The starting design is a 65-residue, three-helix minibinder that rests its first and third helices against a DUF4352 domain-containing protein from Cytophagia.

Target sequence: MLRKFSFFAFTTALLWSCGDQKIDTTKAREEMESREIKVVSDAQIIEQAMKLGGEVAEKFQVSETEEGFEVAFGTDSTYQSSFYLFDEANELSGKELQLFQAYNYNRKNGIASEPNVQKLEEGKTLLYTKPMSFKDSTIGMWSIKFSRKQIVLSID

Starting binder: NSDDDLEAAAQILLNQLQMIGYSEEDAEEQVKRFEEVAKRNGLDREEMKRVLGRAVQMAFLQQNQ

Structure prediction before any mutation:
Amino acid sequence: MLRKFSFFAFTTALLWSCGDQKIDTTKAREEMESREIKVVSDAQIIEQAMKLGGEVAEKFQVSETEEGFEVAFGTDSTYQSSFYLFDEANELSGKELQLFQAYNYNRKNGIASEPNVQKLEEGKTLLYTKPMSFKDSTIGMWSIKFSRKQIVLSID
Amino acid sequence: NSDDDLEAAAQILLNQLQMIGYSEEDAEEQVKRFEEVAKRNGLDREEMKRVLGRAVQMAFLQQNQ
Repeated sequence: MLRKFSFFAFTTALLWSCGDQKIDTTKAREEMESREIKVVSDAQIIEQAMKLGGEVAEKFQVSETEEGFEVAFGTDSTYQSSFYLFDEANELSGKELQLFQAYNYNRKNGIASEPNVQKLEEGKTLLYTKPMSFKDSTIGMWSIKFSRKQIVLSID
Repeated sequence: NSDDDLEAAAQILLNQLQMIGYSEEDAEEQVKRFEEVAKRNGLDREEMKRVLGRAVQMAFLQQNQ
């Protein structure tokens, strides 16, 4: 049984179009200097969520104990950080579950995965996900949820 | 050699999309777009692997919506 196609060019183009728009940091800086910040584009939000998520996830640590994996999320507990192991049951739903399944699929098929940012709750929440690696194996998924406000306040 | 890498990656993508549930027609259309992106941007083998993995991720996001 086969499914409908709709993925790579549209999704890649949308993401690349966001990147290809080349967020004009000069314009954003000028607006901040002349008046209160009121509007930040979705492209800027997604790009910043990708940047911030990567910086936060770099501080995540995983180690193996006799009873399983032990996880530390670093010193910044402001963000909603979670992890999900492929070998453990979970209650994921929506886009978070879809990305978890995609990462597990890629792992099983020897395909590399990349971090991803998705909008949740009509853009009020930004979901950053990243493959969770341990000793050259992907063992699960890191998940970080940011509010849109957190992303905006993190923009230089 | 780069043409051989692209052909191999395209075949992998075609197979993976059909295993995920795409019709052969839909999968072929996606593979054509992948090939166009790879050629237009001159992707090397490692770059093609990353785009392939991203394409699979997006397929999961769009197909289960």

The binder's third helix follows a target helix, with Val56, Gln57, Phe60 and Leu61 covering the stretch from target Lys95 to Asn106. From the binder's first helix, Gln16 and Ile20 meet target Tyr105, while binder Arg50 forms a salt bridge with Glu114 in a target loop.

All structures and binding outcomes here are computational estimates, and none has been measured. Each candidate makes substitutions in the best binder so far, the template, and is compared with it.

## Candidate 1

Ser23Asp + Glu29Leu + Val56His changes two residues without steady target contacts, plus a valine lying against target Tyr105 and Asn106. Predicted affinity falls sharply, and no reliable pose emerges. Histidine may be too bulky and polar for the valine's place, though the other substitutions could contribute.

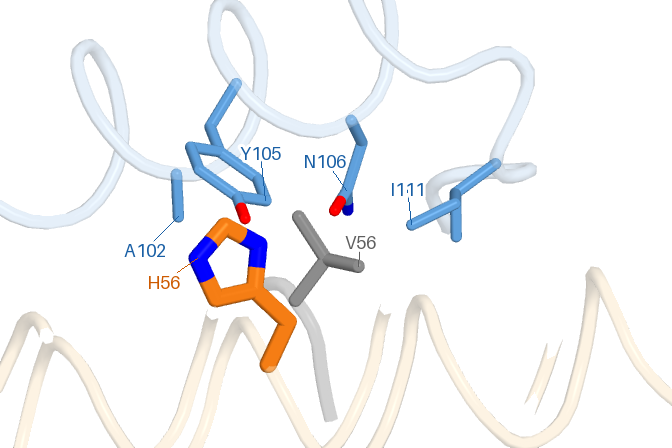
Val56His, with the old side chain in gray, the new one in orange, and target Ala102, Tyr105, Asn106 and Ile111 in blue. These views use one predicted model apiece and draw its polar contacts as dashes; a bond that most other predictions lack is treated as absent in the text.

## Candidate 2

In Phe34Tyr + Leu61Ile, the phenylalanine has no regular target partner, whereas the leucine touches target Lys95, Leu99 and Gln118. The pair is predicted to bind worse, and its placement is uncertain. Isoleucine branches closer to the backbone and may fit less well despite similar hydrophobicity.

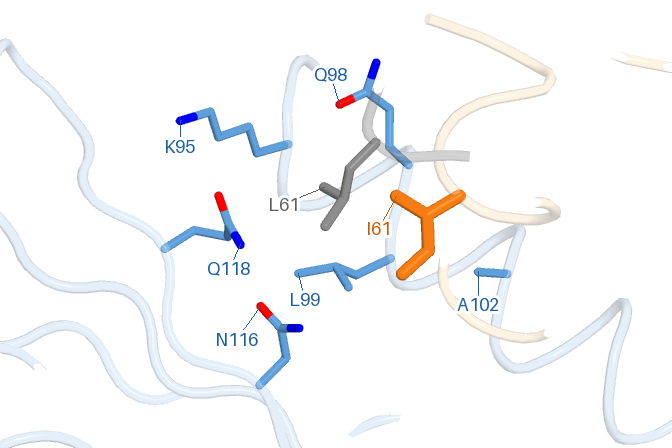
Leu61Ile overlaid on the template's pose, near target Lys95, Leu99 and Gln118.

## Candidate 3

Tyr22Asn + Phe60Arg replaces a noncontacting loop residue and the ring covering target Gln101, Ala102 and Tyr105. The predicted loss is large, with no dependable pose. Putting a charge where an aromatic ring sat is a plausible cause, although losing binder Tyr22 might also unsettle the fold.

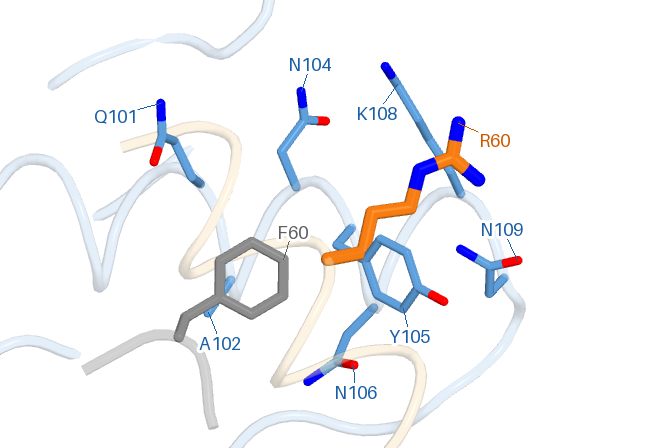
Phe60Arg overlaid on the template's pose, beside target Gln101, Ala102 and Tyr105.

## Candidate 4

Phe60Tyr + Leu61Val alters neighbors that together span target Lys95 to Tyr105 and reach Gln118. This is predicted to be damaging, and the complex cannot be modelled confidently. The added hydroxyl, the shorter aliphatic side chain or both may spoil the fit.

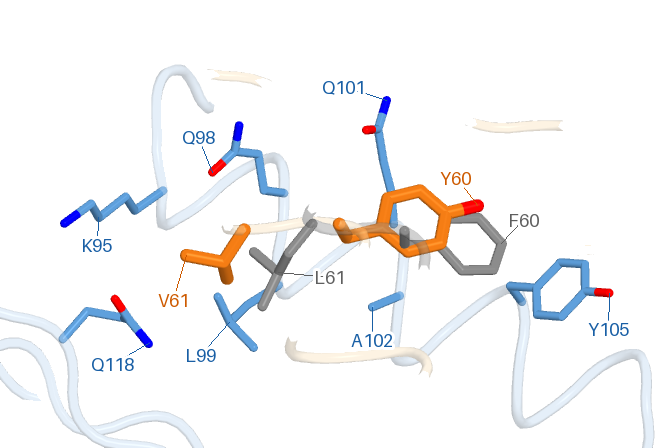
Phe60Tyr + Leu61Val with target Lys95, Leu99, Ala102 and Tyr105.

## Candidate 5

Next comes Asp26Tyr + Gln57Val. The aspartate lies off the interface, while the glutamine touches target Ala102 and Tyr103 and hydrogen-bonds to the backbone of target Glu114. Predicted affinity rises, making this the template.

Val57 keeps the packing without the hydrogen bond, and Tyr26 finds no steady partner. The pose shifts, and binder Gln16 loses target Ile111. A compact nonpolar residue probably suits the alanine and aromatic ring facing position 57, but neither substitution is tested alone.

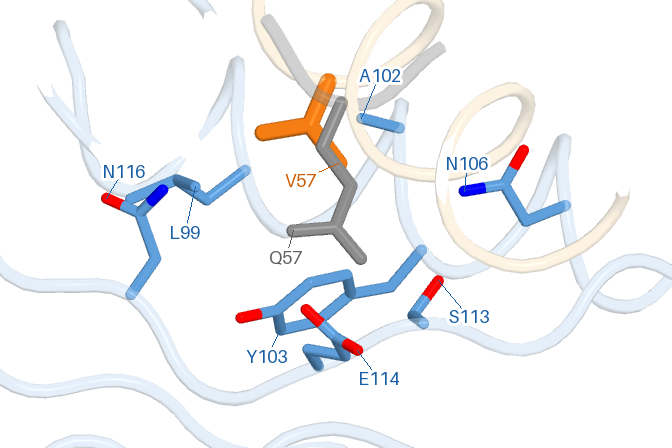
Gln57Val beside target Ala102, Tyr103 and Glu114.

## Candidate 6

Glu29Ala + Gln30Arg changes two second-helix residues that make no lasting target contact. The pair is predicted to be tolerated, and the template stays. The binder moves, but neither new residue engages the target, which may be why the charge change matters little.

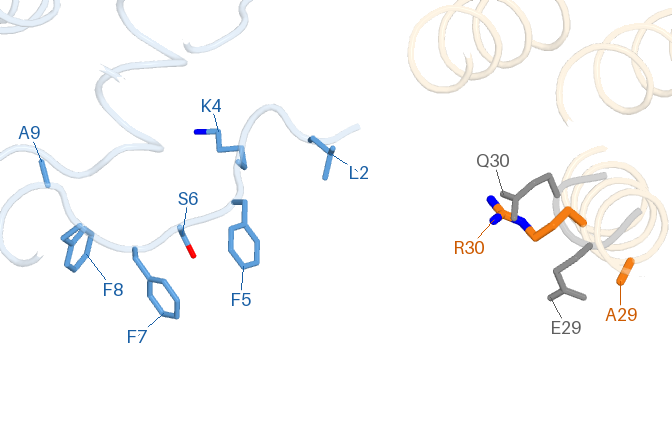
Glu29Ala + Gln30Arg with target Lys4, Phe5 and Phe7.

## Candidate 7

Glu29Gly + Arg33Asn + Arg50Phe replaces two noncontacting residues and Arg50, which only grazes target Glu114 in this template. The result is expected to be a weaker binder. Phe50 lies against Glu114 in a shifted pose but cannot complement its charge. Glycine could also destabilize the second helix.

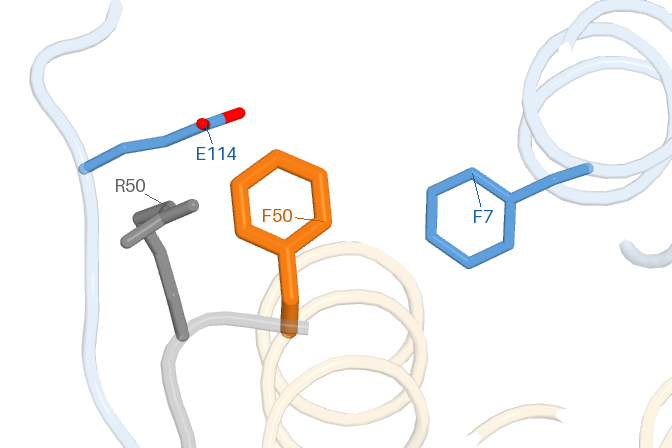
Arg50Phe with target Phe7 and Glu114.

## Candidate 8

Before Gln16Tyr + Phe34His + Gln65Leu, Gln16 rests on target Tyr105, Phe34 has no stable contact, and Gln65 brushes target Gln98. The combination gives a predicted loss.

Tyr16 still meets Tyr105, His34 reaches target Thr11 and Leu15, and Leu65 skims target Lys95. As the pose changes, binder Ile12 gains target Tyr105, Asn109 and Ile111, while binder Leu52 loses Ile111. These contacts do not readily explain the loss.

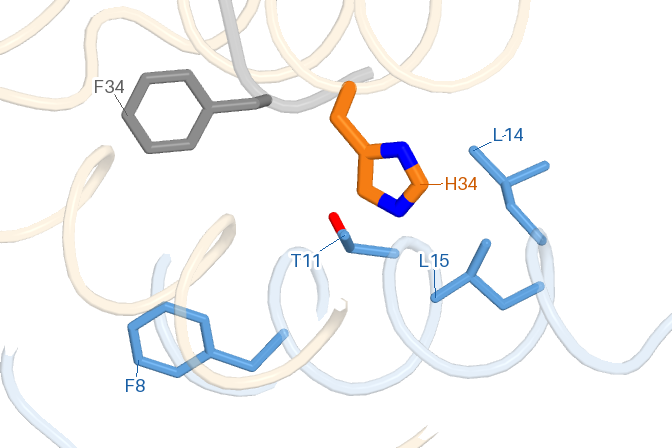
Phe34His near target Phe8, Thr11, Leu14 and Leu15.

## Candidate 9

Arg33His swaps a second-helix residue with no steady target partner. Predicted affinity is essentially unchanged, so the substitution is not kept. His33 also stays off the target, and a shift that brings binder Ile12 against target Ile111 yields no evident benefit.

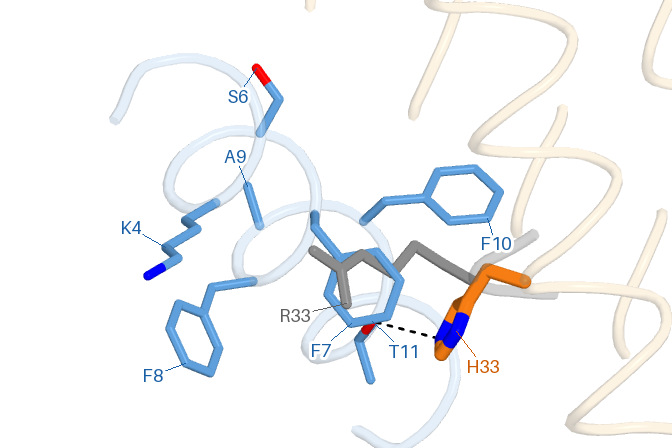
Arg33His with target Phe7, Phe8 and Phe10.

## Candidate 10

Tyr26His + Leu61Arg changes a noncontacting tyrosine and the leucine among target Lys95, Leu99 and Gln118. This candidate is predicted to bind far worse, with no trustworthy pose. A long cationic side chain probably fits poorly beside the target's leucine and lysine, though its effect is not isolated.

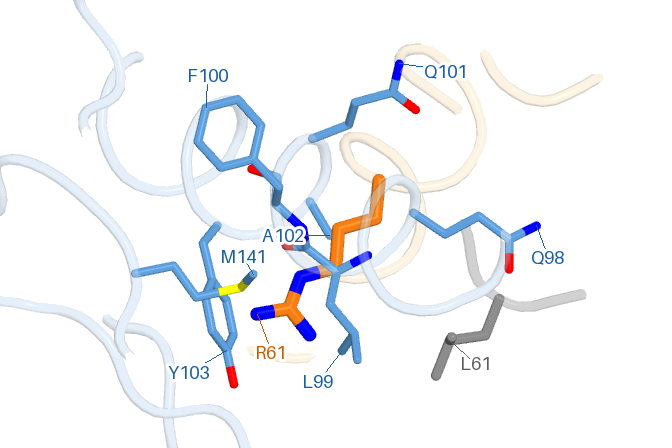
Leu61Arg overlaid on the template's pose, near target Gln98, Leu99 and Ala102.

## Candidate 11

Leu61Thr alters only that leucine, the partner of target Lys95, Leu99 and Gln118. Predicted affinity falls. In the shifted pose, Thr61 retains Leu99 and Gln118 but trades packing against Lys95 for a backbone hydrogen bond. Together with the isoleucine, valine and arginine candidates, this suggests that leucine's shape and nonpolar reach both matter.

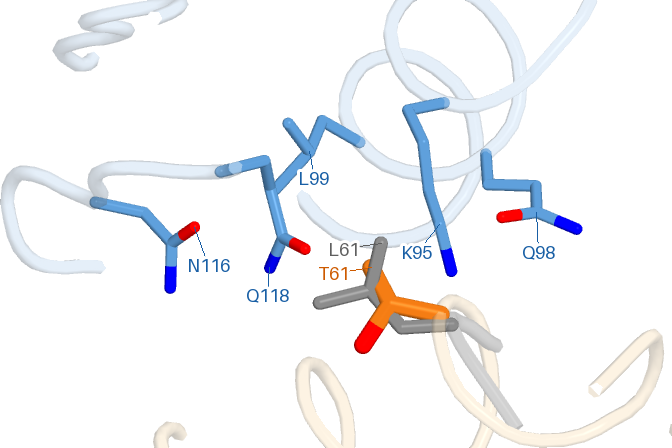
Leu61Thr among target Lys95, Leu99 and Gln118.

## Candidate 12

Gly53Asn + Phe60Thr + Gln63Asn replaces residues involved in backbone hydrogen bonds, Gly53 with target Asn106 and the others with target Gln98. Phe60 also covers target Gln98, Gln101, Ala102 and Tyr105. The set is predicted to be severely damaging and gives no reliable pose. Removing the ring or crowding the glycine's position could each be responsible.

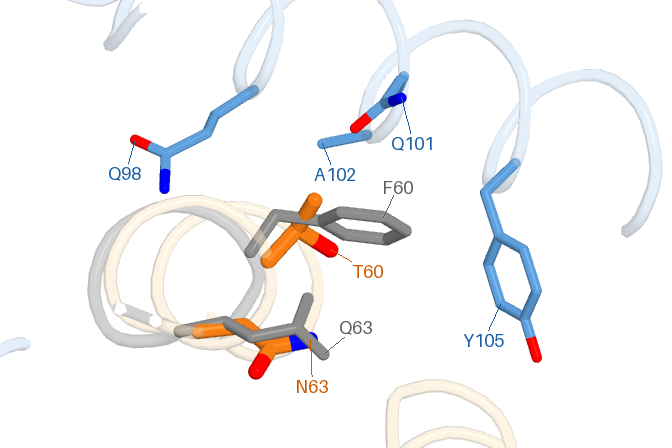
Phe60Thr + Gln63Asn overlaid on the template's pose, with target Gln98, Gln101, Ala102 and Tyr105.

## Candidate 13

Gln16His changes the first-helix residue leaning on target Tyr105. The predicted gain is large, and this becomes the template.

His16 hydrogen-bonds to Tyr105 and nestles against it and target Asn109 and Ile111, recovering contacts that glutamine made in the starting design. With the pose adjusted, binder Leu61 gains a backbone hydrogen bond to target Gln98, while binder Gly53 loses its bond to target Asn106. A compact polar ring may combine packing and hydrogen bonding better than flexible glutamine or larger tyrosine.

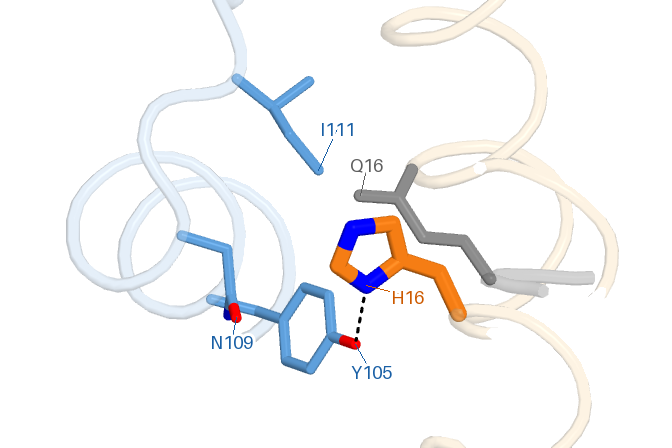
Gln16His against target Tyr105, Asn109 and Ile111.

## Candidate 14

In Met19Glu + Glu47Gln + Arg54Met, the original methionine lightly touches target Tyr105 and Asn109, Glu47 has no steady contact, and Arg54 forms a salt bridge with target Glu114. The combination is predicted to be advantageous and is carried forward.

Glu19 lies against Tyr105 and hydrogen-bonds to it, Met54 replaces the salt bridge with packing, and Gln47 stays off the target. Binder Gly53 regains its bond to target Asn106. A carboxylate is a good acceptor for a tyrosine hydroxyl, which may help, but the gain belongs to the set.

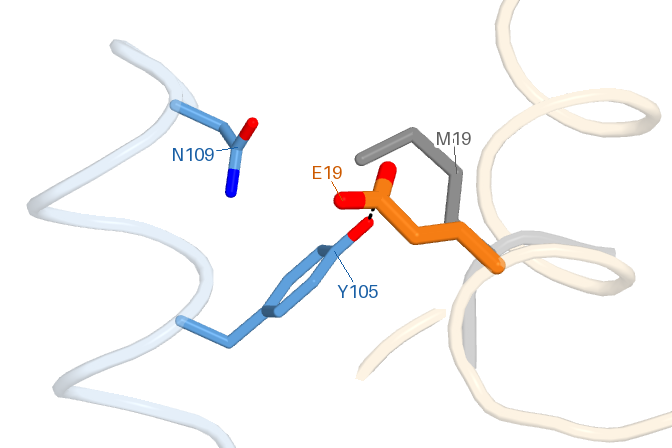
Met19Glu beside target Tyr105 and Asn109.

## Candidate 15

Arg50Tyr replaces an arginine that now both packs against target Glu114 and pairs with its charge. The variant is predicted to bind worse. Tyr50 touches target Phe5 and Glu114, but the pose moves and binder Met54 loses Glu114. The missing salt bridge is a likely cause, consistent with the earlier phenylalanine candidate.

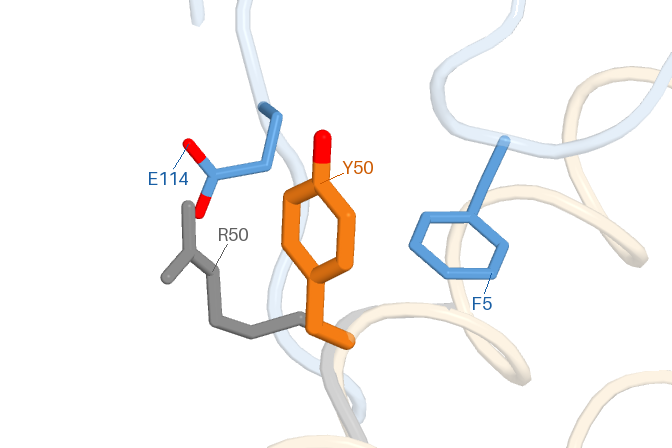
Arg50Tyr with target Phe5 and Glu114.

## Candidate 16

Leu14Arg + Leu43Ala removes leucines from the first helix and a loop, neither in steady contact with the target. Predicted affinity falls. The pose shifts, yet the replacements make no lasting contacts that would explain the result. The leucines may support the binder's own fold.

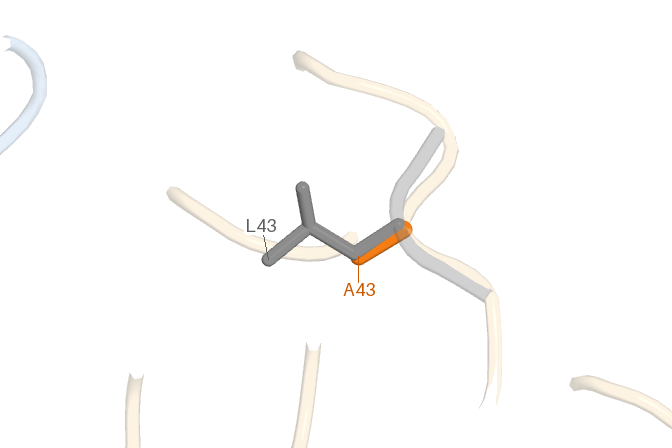
Leu43Ala, with the old binder overlaid on the new pose and no target residue close enough to draw.

## Candidate 17

Glu19Met + Arg50Tyr + Asn64Leu changes a hydrogen-bond partner of target Tyr105, the salt-bridge partner of target Glu114, and a tail residue grazing target Gln98. This is expected to be a much weaker binder.

Met19 scarcely reaches Tyr105, Tyr50 sits on target Ala112, and Leu64 has no regular partner. Binder Met54 also loses Glu114, and binder Leu61 loses its backbone bond to Gln98. Giving up several polar interactions together may explain why the predicted loss exceeds that of Arg50Tyr alone.

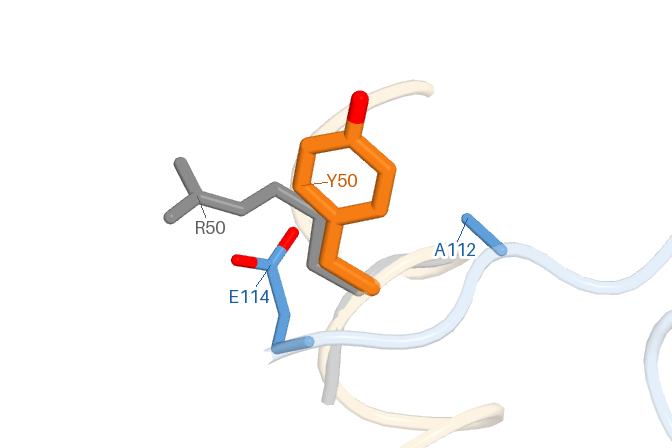
Arg50Tyr with target Ala112 and Glu114.

## The resulting design

Candidate 14 is the best overall and is predicted to bind far better than the start. It carries Gln16His + Met19Glu + Asp26Tyr + Glu47Gln + Arg54Met + Gln57Val.

Final binder: NSDDDLEAAAQILLNHLQEIGYSEEYAEEQVKRFEEVAKRNGLDREQMKRVLGMAVVMAFLQQNQ

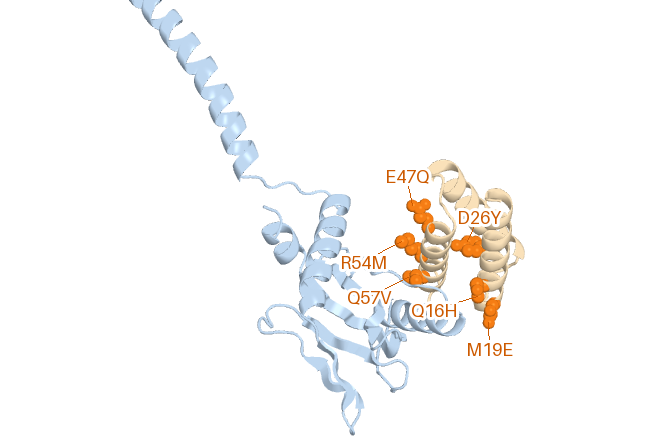
The final complex, with the target in pale blue, the binder in pale orange and side chains that differ from the start as orange spheres.

The predictions favor a nonpolar third-helix face against the target helix: compact valines at binder positions 56 and 57, phenylalanine at 60 and leucine at 61, with Gly53 close to target Asn106. Of these, only Leu61 is tested alone. Around target Tyr105, they favor side chains that both pack and hydrogen-bond, most clearly histidine at binder position 16 and possibly glutamate at 19. Arginine at binder position 50 complements target Glu114.

They argue against aromatic replacements at 50 and against charged or beta-branched residues at 61. More tentatively, they disfavor extra bulk at 53 or 56, replacing Phe60, and removing binder leucines simply because they do not touch the target.